The target is a lipocalin-like domain-containing protein from Flavobacteriaceae.

Target sequence: MKYKYCFLLLFLILINCAKSNEPIVSNETLIVGKWELTEAYISAGGPQYWIDVENGHDIDFLENVTFSSSRFTECTTGTFSIIENKLLLKYNCQDFNSEYENEQGYITYDLEFYSDYFIVSPTSGPICIEGCSYKYQKK

Starting minibinder: GPPGIFEEIRRRIRELEQAPPDEKEEFAERILRLIRQAAPMFGNDDKQRELERLVQEVRRLAQ

Structure prediction before any mutation:
Amino acid sequence: MKYKYCFLLLFLILINCAKSNEPIVSNETLIVGKWELTEAYISAGGPQYWIDVENGHDIDFLENVTFSSSRFTECTTGTFSIIENKLLLKYNCQDFNSEYENEQGYITYDLEFYSDYFIVSPTSGPICIEGCSYKYQKK
Amino acid sequence: GPPGIFEEIRRRIRELEQAPPDEKEEFAERILRLIRQAAPMFGNDDKQRELERLVQEVRRLAQ
């Protein structure tokens, strides 16, 4: 009967070892903090691949659902929301416009959130033909 | 480690410069696609001006 209990213990160990890096359901609280764009998933006509981004821009998400970012020198602040794993950014400077905005003035993404990084894929503005994604690391 | 996006763009521009005349347009289009994907990665004016300069160089080499 010793083998039955050893088999159960081995099975439980294997279940625990199978845990992997899975995306988390995101919300405005979990994304709070400072993040840097560090990698991009791109293609130049061949297979897609991850490439390092030298000194990518920063985003700082605050608890009051505001953000600051170095992406646009002419407007560094705005508000954000997360709805069903979509990230919506609304820059709040007077007369600010970007080619990346939708008709309602939002820059929007599909969002995949992990514990110390997230990945966004643009859903507004100019789109990549093969698709592209951007990875932000927690600072 | 692996090259960053600016180093990769500059490497491909060197390849475009050496490309056969009948292949230059295809090489140039692939680089311009890469530059378009790079533009949203950066916010400062120096990086954006560099990307614009690289676009002009690609177009010049593809003539």

None of these binders has been made or tested; all structures and binding effects are predictions.

## Mutant 1

Q: What is the expected binding outcome of the binder edits F6R, P40R and D45R?

A: Probably unchanged binding, so the starting design remains the parent, the best so far and the base for further edits. Binder Arg6 reaches target Glu54, and Arg40 adds contacts with target Arg71 and Pro126. Binder Phe42 leaves target Asn55 and Gly56, which may cancel the gains.

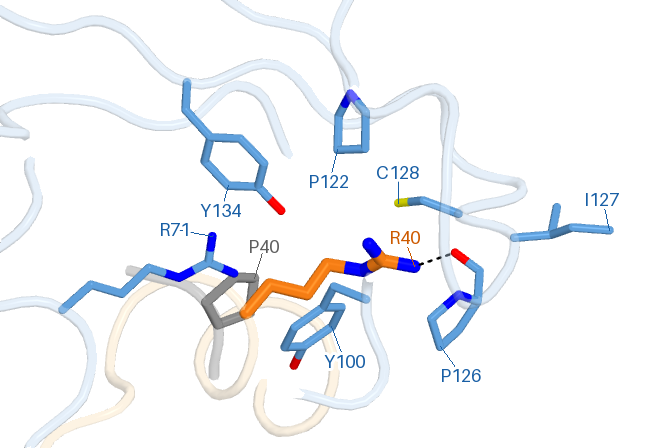
P40R, with the old side chain gray, the new one orange, and target residues including Arg71, Tyr100 and Pro126 blue. Throughout, dashed lines are the polar contacts of just the one model drawn; the text goes by what most predictions agree on, which may be fewer bonds.

## Mutant 2

Q: Is complex formation favoured or disfavoured by G4N, M41V and N44L?

A: Neither, as predicted here, and the parent stays. Binder Asn4 gains a hydrogen bond to target Glu54. Binder Val41 loses target Ala40 but still rests on Leu37, Val53 and Tyr134, suggesting that this patch accepts a smaller nonpolar side chain.

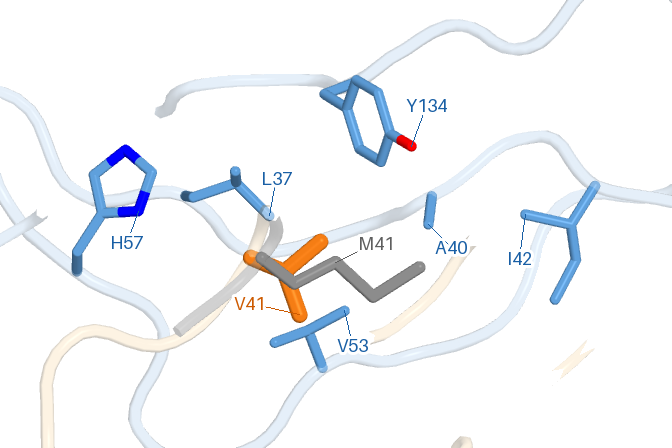
M41V among target Leu37, Ala40, Val53 and Tyr134.

## Mutant 3

Q: Is the mutant with P40H, M41I and F42Y predicted to improve on the parent?

A: Yes, a predicted improvement, and it becomes the parent. At the end of the binder's second helix, His40 keeps target Tyr100, adds Tyr134 and moves its backbone hydrogen bond from target His57 to Arg71. Binder Ile41 stays on the nonpolar patch. In the following loop, Tyr42 hydrogen-bonds to the backbone of target Glu54, which a phenylalanine ring cannot do. Any of these edits may contribute.

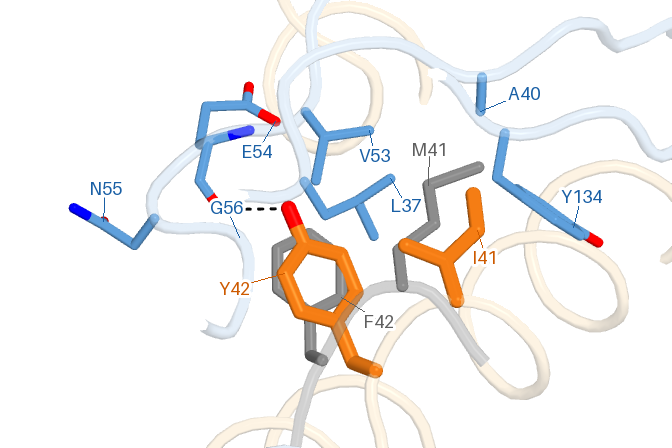
M41I and F42Y beside target Ala40, Val53, Glu54 and Tyr134.

## Mutant 4

Q: Should we expect P2K with D45R to keep, gain or lose binding?

A: Binding is predicted to gain, and both edits join the parent. Binder Lys2 lies against target Asp52, while Arg45, in the third helix, contacts target Thr73 and forms a salt bridge with Glu74. Positive charges plausibly suit these acidic spots. D45R makes no such bridge in mutant 1, so its value may depend on its neighbours.

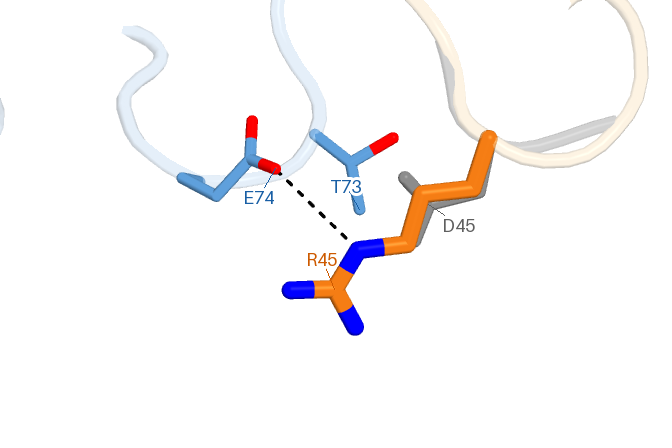
D45R with target Thr73 and Glu74.

## Mutant 5

Q: Do F6W, R33Y and Y42M improve complementarity at the interface?

A: No, predicted binding worsens greatly, and the edits are dropped. Binder Met42 loses the tyrosine's hold on target Val53 and Glu54. Binder Tyr33 offers target Glu130 a hydrogen bond in place of a salt bridge, and the bridge from binder Arg45 to target Glu74 also goes. Packing by binder Trp6 on target Glu54 apparently cannot compensate.

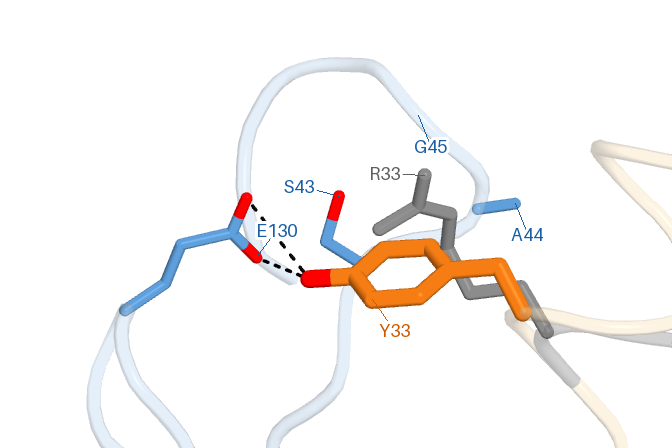
R33Y near target Ser43, Ala44, Gly45 and Glu130.

## Mutant 6

Q: What are R30Q and A39G expected to do to binding?

A: They are predicted to diminish it sharply, so the parent stands. Binder Gln30 meets target Gly45, and the binder's Gly39 backbone bonds to target Tyr100, but binder Ile5 and Leu34 come off target Ile51 and Ala44, respectively. Glycine may loosen the second helix, though the contacts do not settle the cause.

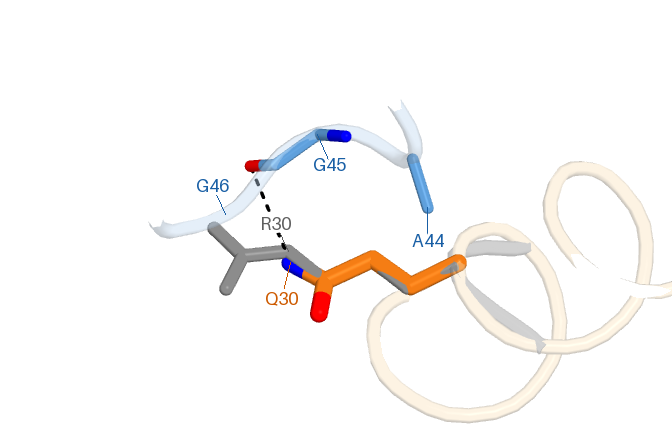
R30Q near target Ala44, Gly45 and Gly46, with the old binder laid onto the new pose.

## Mutant 7

Q: Do I5L and E8H favour or disfavour the complex?

A: It is strongly disfavoured in the prediction, and neither edit is kept. Both first-helix residues still touch target Ile51, and binder His8 bonds to target Tyr49. However, binder Leu5 lacks the backbone hydrogen bond to target Glu54, and binder Ile41 leaves target Ala40. Isoleucine's shape may seat the helix better against this strand.

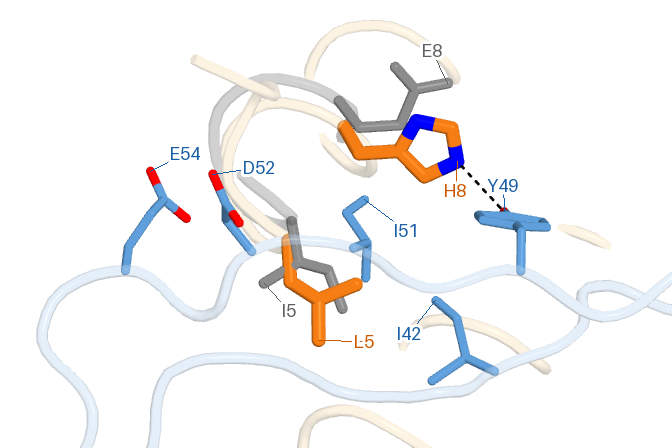
I5L and E8H beside target Tyr49, Ile51, Asp52 and Glu54.

## Mutant 8

Q: Would F6I, E7P and E8K be a predicted improvement on the parent?

A: No, a large predicted step backward, and the parent is retained. The binder cannot be placed reliably, so its contacts are unknown. In the parent, the backbone at positions 6 and 7 bonds to target Glu54; proline has no amide hydrogen and could disrupt that arrangement.

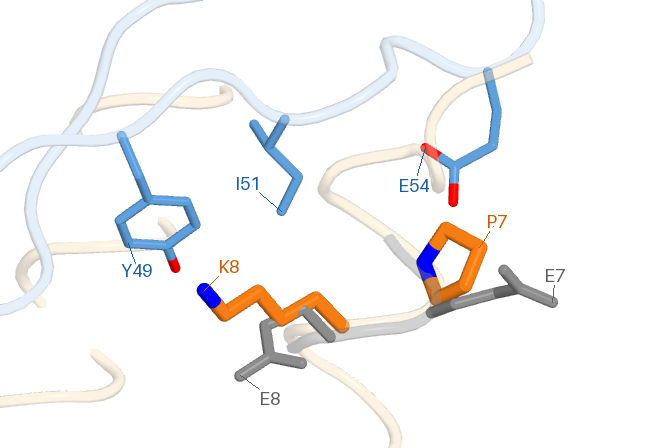
E8K and E7P near target Tyr49, Ile51 and Glu54, with the mutant laid onto the parent's pose.

## Mutant 9

Q: Is a binder with F6R and R36F likely to keep, gain or lose binding?

A: It is expected to lose binding and is set aside. Binder Arg6 adds packing on target Glu54, but Phe36 in the second helix finds no lasting partner where arginine pairs with target Glu130. That missing charge pair is a plausible cost, as is the lost hydrogen bond from binder His40 to target Tyr100.

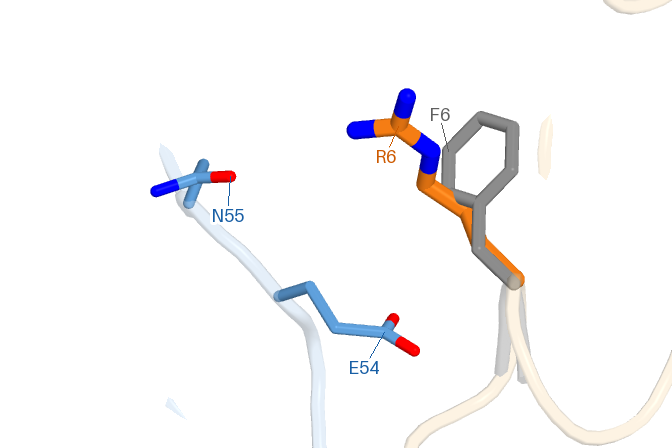
F6R with target Glu54 and Asn55.

## Mutant 10

Q: Does the interface fit better with R12M, R30Q and Y42R?

A: No, modelled binding is far worse, and the parent stays. Binder Arg42 leaves target Val53 and Glu54 for Phe72 and a salt bridge with Glu74, which seems a poor exchange for the tyrosine's contacts. Binder Met12 makes no stable contact, while Gln30 rests on target Ala44.

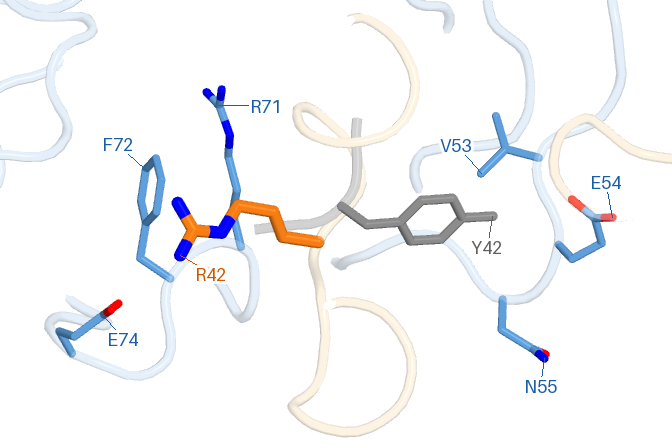
Y42R with target Val53, Glu54, Phe72 and Glu74.

## Mutant 11

Q: What binding outcome is expected from Y42I and N44L?

A: Much diminished binding is predicted, so both edits are discarded. Binder Leu44 preserves the backbone bond to target Arg71, but binder Ile42 holds on to nothing. Being nonpolar seems insufficient here without tyrosine's reach and hydroxyl group.

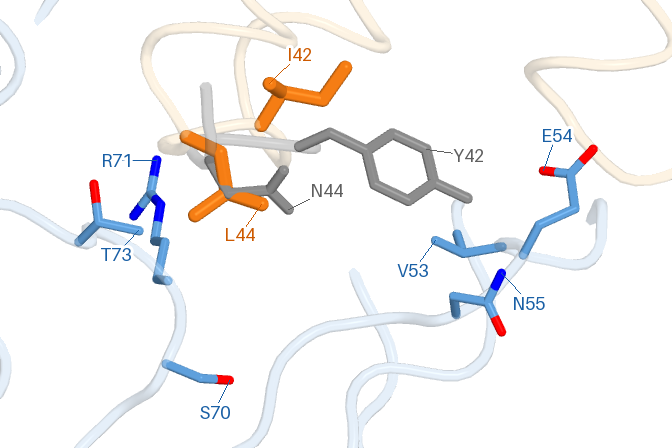
Y42I and N44L near target Val53, Glu54 and Arg71.

## Mutant 12

Q: Is association favoured or disfavoured by I5F, E8L and R33M?

A: Heavily disfavoured, according to the prediction, and the parent is unchanged. Binder Phe5 lies on target Ile42 and Ile51, but the first helix loses its backbone bonds to target Asp52 and Glu54, perhaps displaced by the ring. Binder Leu8 slips off target Ile51, and the uncharged binder Met33 cannot keep the salt bridge to target Glu130.

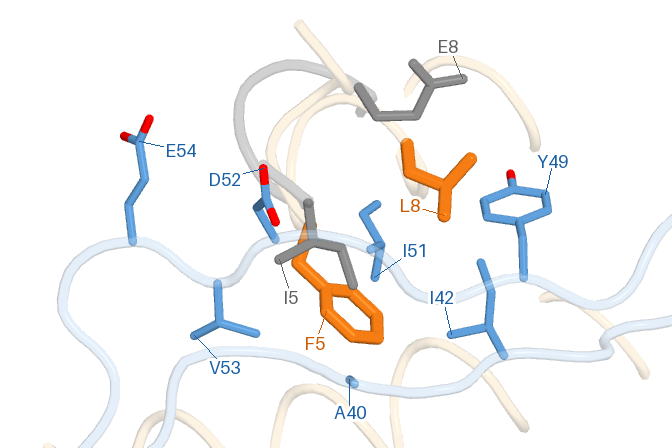
I5F and E8L among target Ile42, Tyr49, Ile51 and Asp52.

## Mutant 13

Q: Are I5V and L34V predicted to advance on the parent?

A: No, they are a major predicted setback and are not carried forward. Both valines still find nonpolar partners, but binder Val5 and Glu7 lack their backbone bonds to target Glu54, and binder Glu8 leaves target Ile51. Shorter side chains may change how the helices settle.

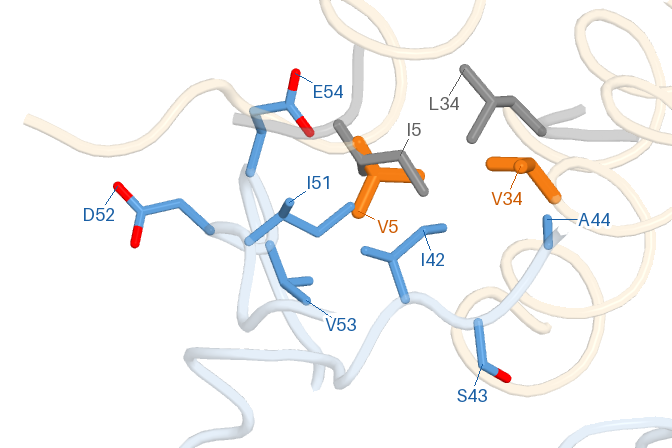
I5V and L34V with target Ile42, Ala44, Ile51 and Val53.

## Mutant 14

Q: With P3N and Q37L, is binding expected to hold, rise or fall?

A: It is expected to fall steeply, leaving the parent in place. No trustworthy bound arrangement emerges. The parent's Gln37 sits on target Ile42 and hydrogen-bonds to the backbone of target Ser43. Leucine's side chain cannot make that bond, though losing binder Pro3 may also matter.

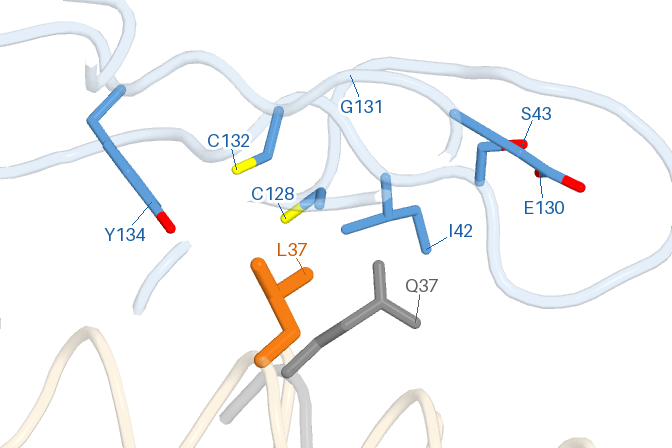
Q37L near target Ile42, Ser43 and Glu130.

## Mutant 15

Q: Do I5V, Y42F and G43E make the surfaces more complementary?

A: No, computed binding is much worse, and the edits are dropped. The complex is too uncertain to read contacts from. Possible costs are shortening binder Ile5, removing the Tyr42 hydroxyl and stiffening the binder loop at Gly43, whose backbone bonds to target Arg71 in the parent.

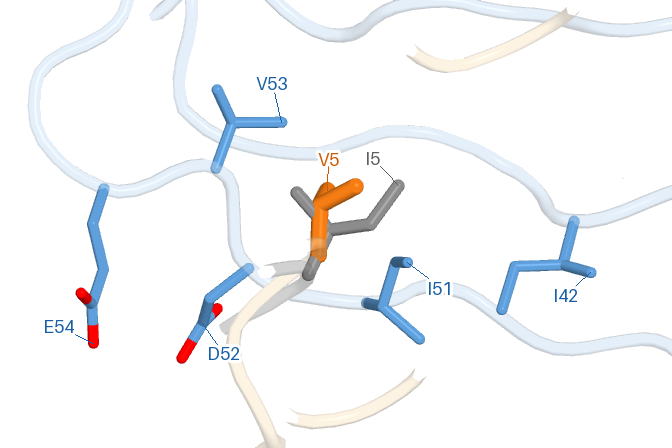
I5V near target Ile51, Asp52 and Glu54.

## Mutant 16

Q: How is binding expected to respond to I5Y, F6N and I41N?

A: It is predicted to be greatly diminished, so the parent remains. Binder Tyr5 touches target Ala40, Ile51 and Val53, but binder positions 5 to 7 lose their backbone bonds to the target. Binder Asn41 gains backbone bonding to target His57, yet sets a polar amide against target Leu37 and Tyr134, probably a poor match.

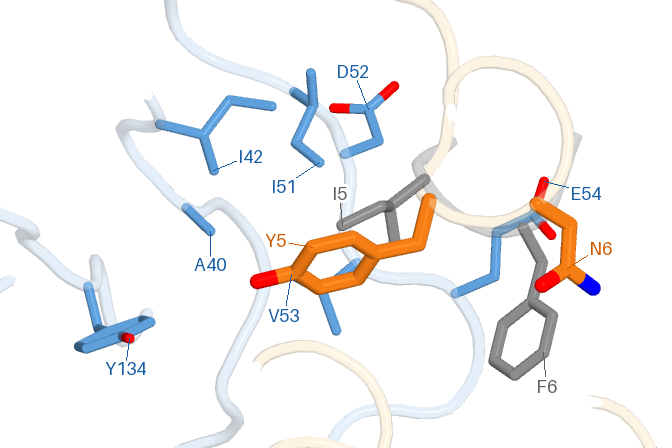
I5Y and F6N beside target Ala40, Ile51, Val53 and Glu54.

## Mutant 17

Q: Do R12L, R36H and H40I favour or disfavour complex formation?

A: They are predicted to disfavour it and are not kept. Binder His36 loses the salt bridge to target Glu130, echoing mutant 9. Binder Ile40 still touches target Tyr100, but its side chain cannot hydrogen-bond to it and leaves target Pro126. Either loss could matter, and binder Leu12 adds no lasting contact.

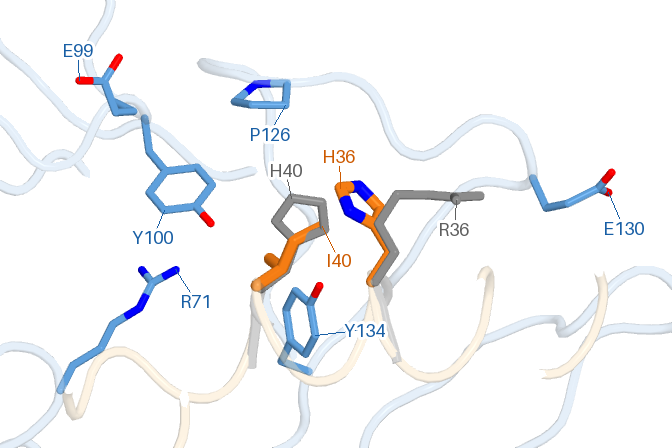
H40I and R36H with target Arg71, Tyr100, Pro126 and Glu130.

## Mutant 18

Q: Is the mutant with K2Q, R33A and N44M predicted to surpass the parent?

A: No, it is predicted to fall far behind, and the parent stands. Binder Ala33 keeps target Ala44 but gives up the salt bridge to target Glu130. Binder Met44 loses the backbone bond to target Arg71, and the first helix loses those to target Glu54, suggesting a shift across the interface.

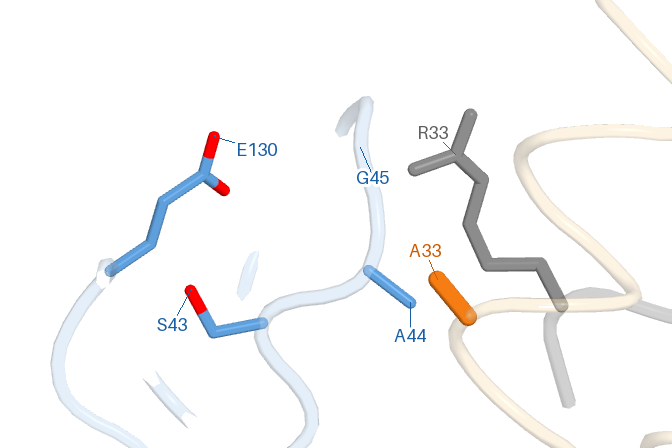
R33A near target Ala44, Gly45 and Glu130.

## Mutant 19

Q: Would F6M, R30Q and N44T be expected to keep, gain or lose binding?

A: A gain is expected, and this mutant becomes the parent. Binder Met6 adds packing on target Glu54, Gln30 settles on target Ala44, and Thr44 preserves the backbone bond to target Arg71. The gain may come from closer packing with these backbone bonds intact. No edit can be credited alone, and R30Q also appears in the much poorer mutants 6 and 10.

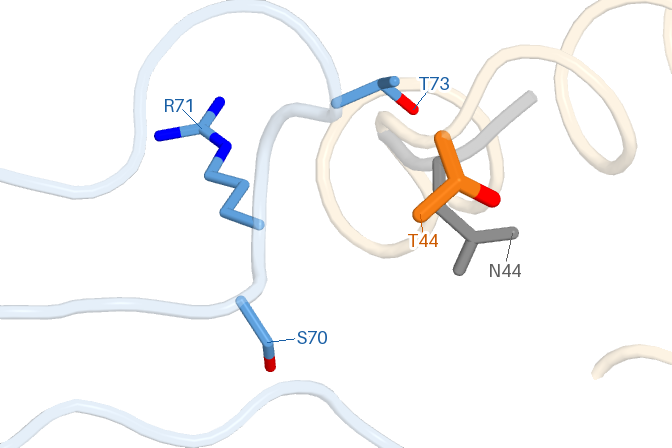
N44T with target Ser70, Arg71 and Thr73.

## The resulting design

Mutant 19 is the best overall, with a confidently modelled interface and far better predicted binding than the start. It carries P2K, F6M, R30Q, P40H, M41I, F42Y, N44T and D45R.

Final sequence: GKPGIMEEIRRRIRELEQAPPDEKEEFAEQILRLIRQAAHIYGTRDKQRELERLVQEVRRLAQ

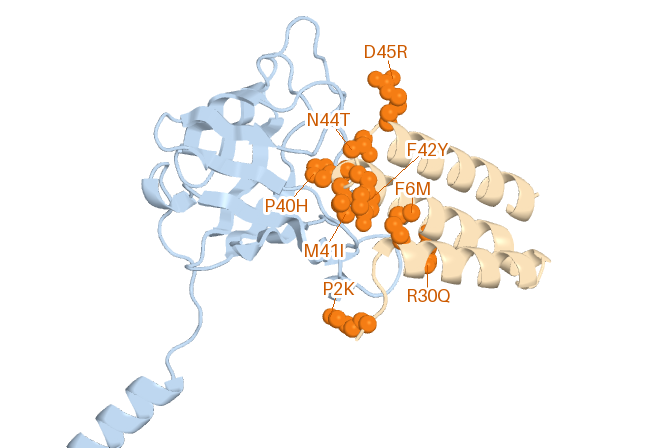
The whole final complex, with the target pale blue, the binder pale orange and side chains that differ from the start as orange spheres.

## What this target wants

Because edits always come in groups, preferences at single positions are inferences. In the binder's first helix, the predictions favour Ile5 against target Ile42, Ile51 and Val53, with the backbone of positions 5 to 7 bonded to target Asp52 and Glu54. Every mutant with leucine, valine or an aromatic residue at position 5 fares far worse.

In the second helix, they favour nonpolar Leu34 on target Ile42 and Ala44, and Gln37 bonding to the target backbone at Tyr41 and Ser43. Binder position 40 suits a polar ring, histidine, against target Tyr100 and Tyr134, while position 41 suits a nonpolar side chain on target Leu37, Val53 and Tyr134. Binder Arg33 and Arg36 seem worth keeping: every mutant replacing either is worse, although their salt bridges to target Glu130 are not evident in the final model.

Beyond that helix, the predictions favour binder Tyr42 on target Val53 and Glu54, a Gly43 and Thr44 backbone that bonds to target Arg71, and a positive Arg45 opposite target Glu74. They argue against replacing binder Tyr42, putting proline at position 7 or glycine at 39, making position 41 polar, and trading the first helix's backbone hydrogen bonds for extra bulk.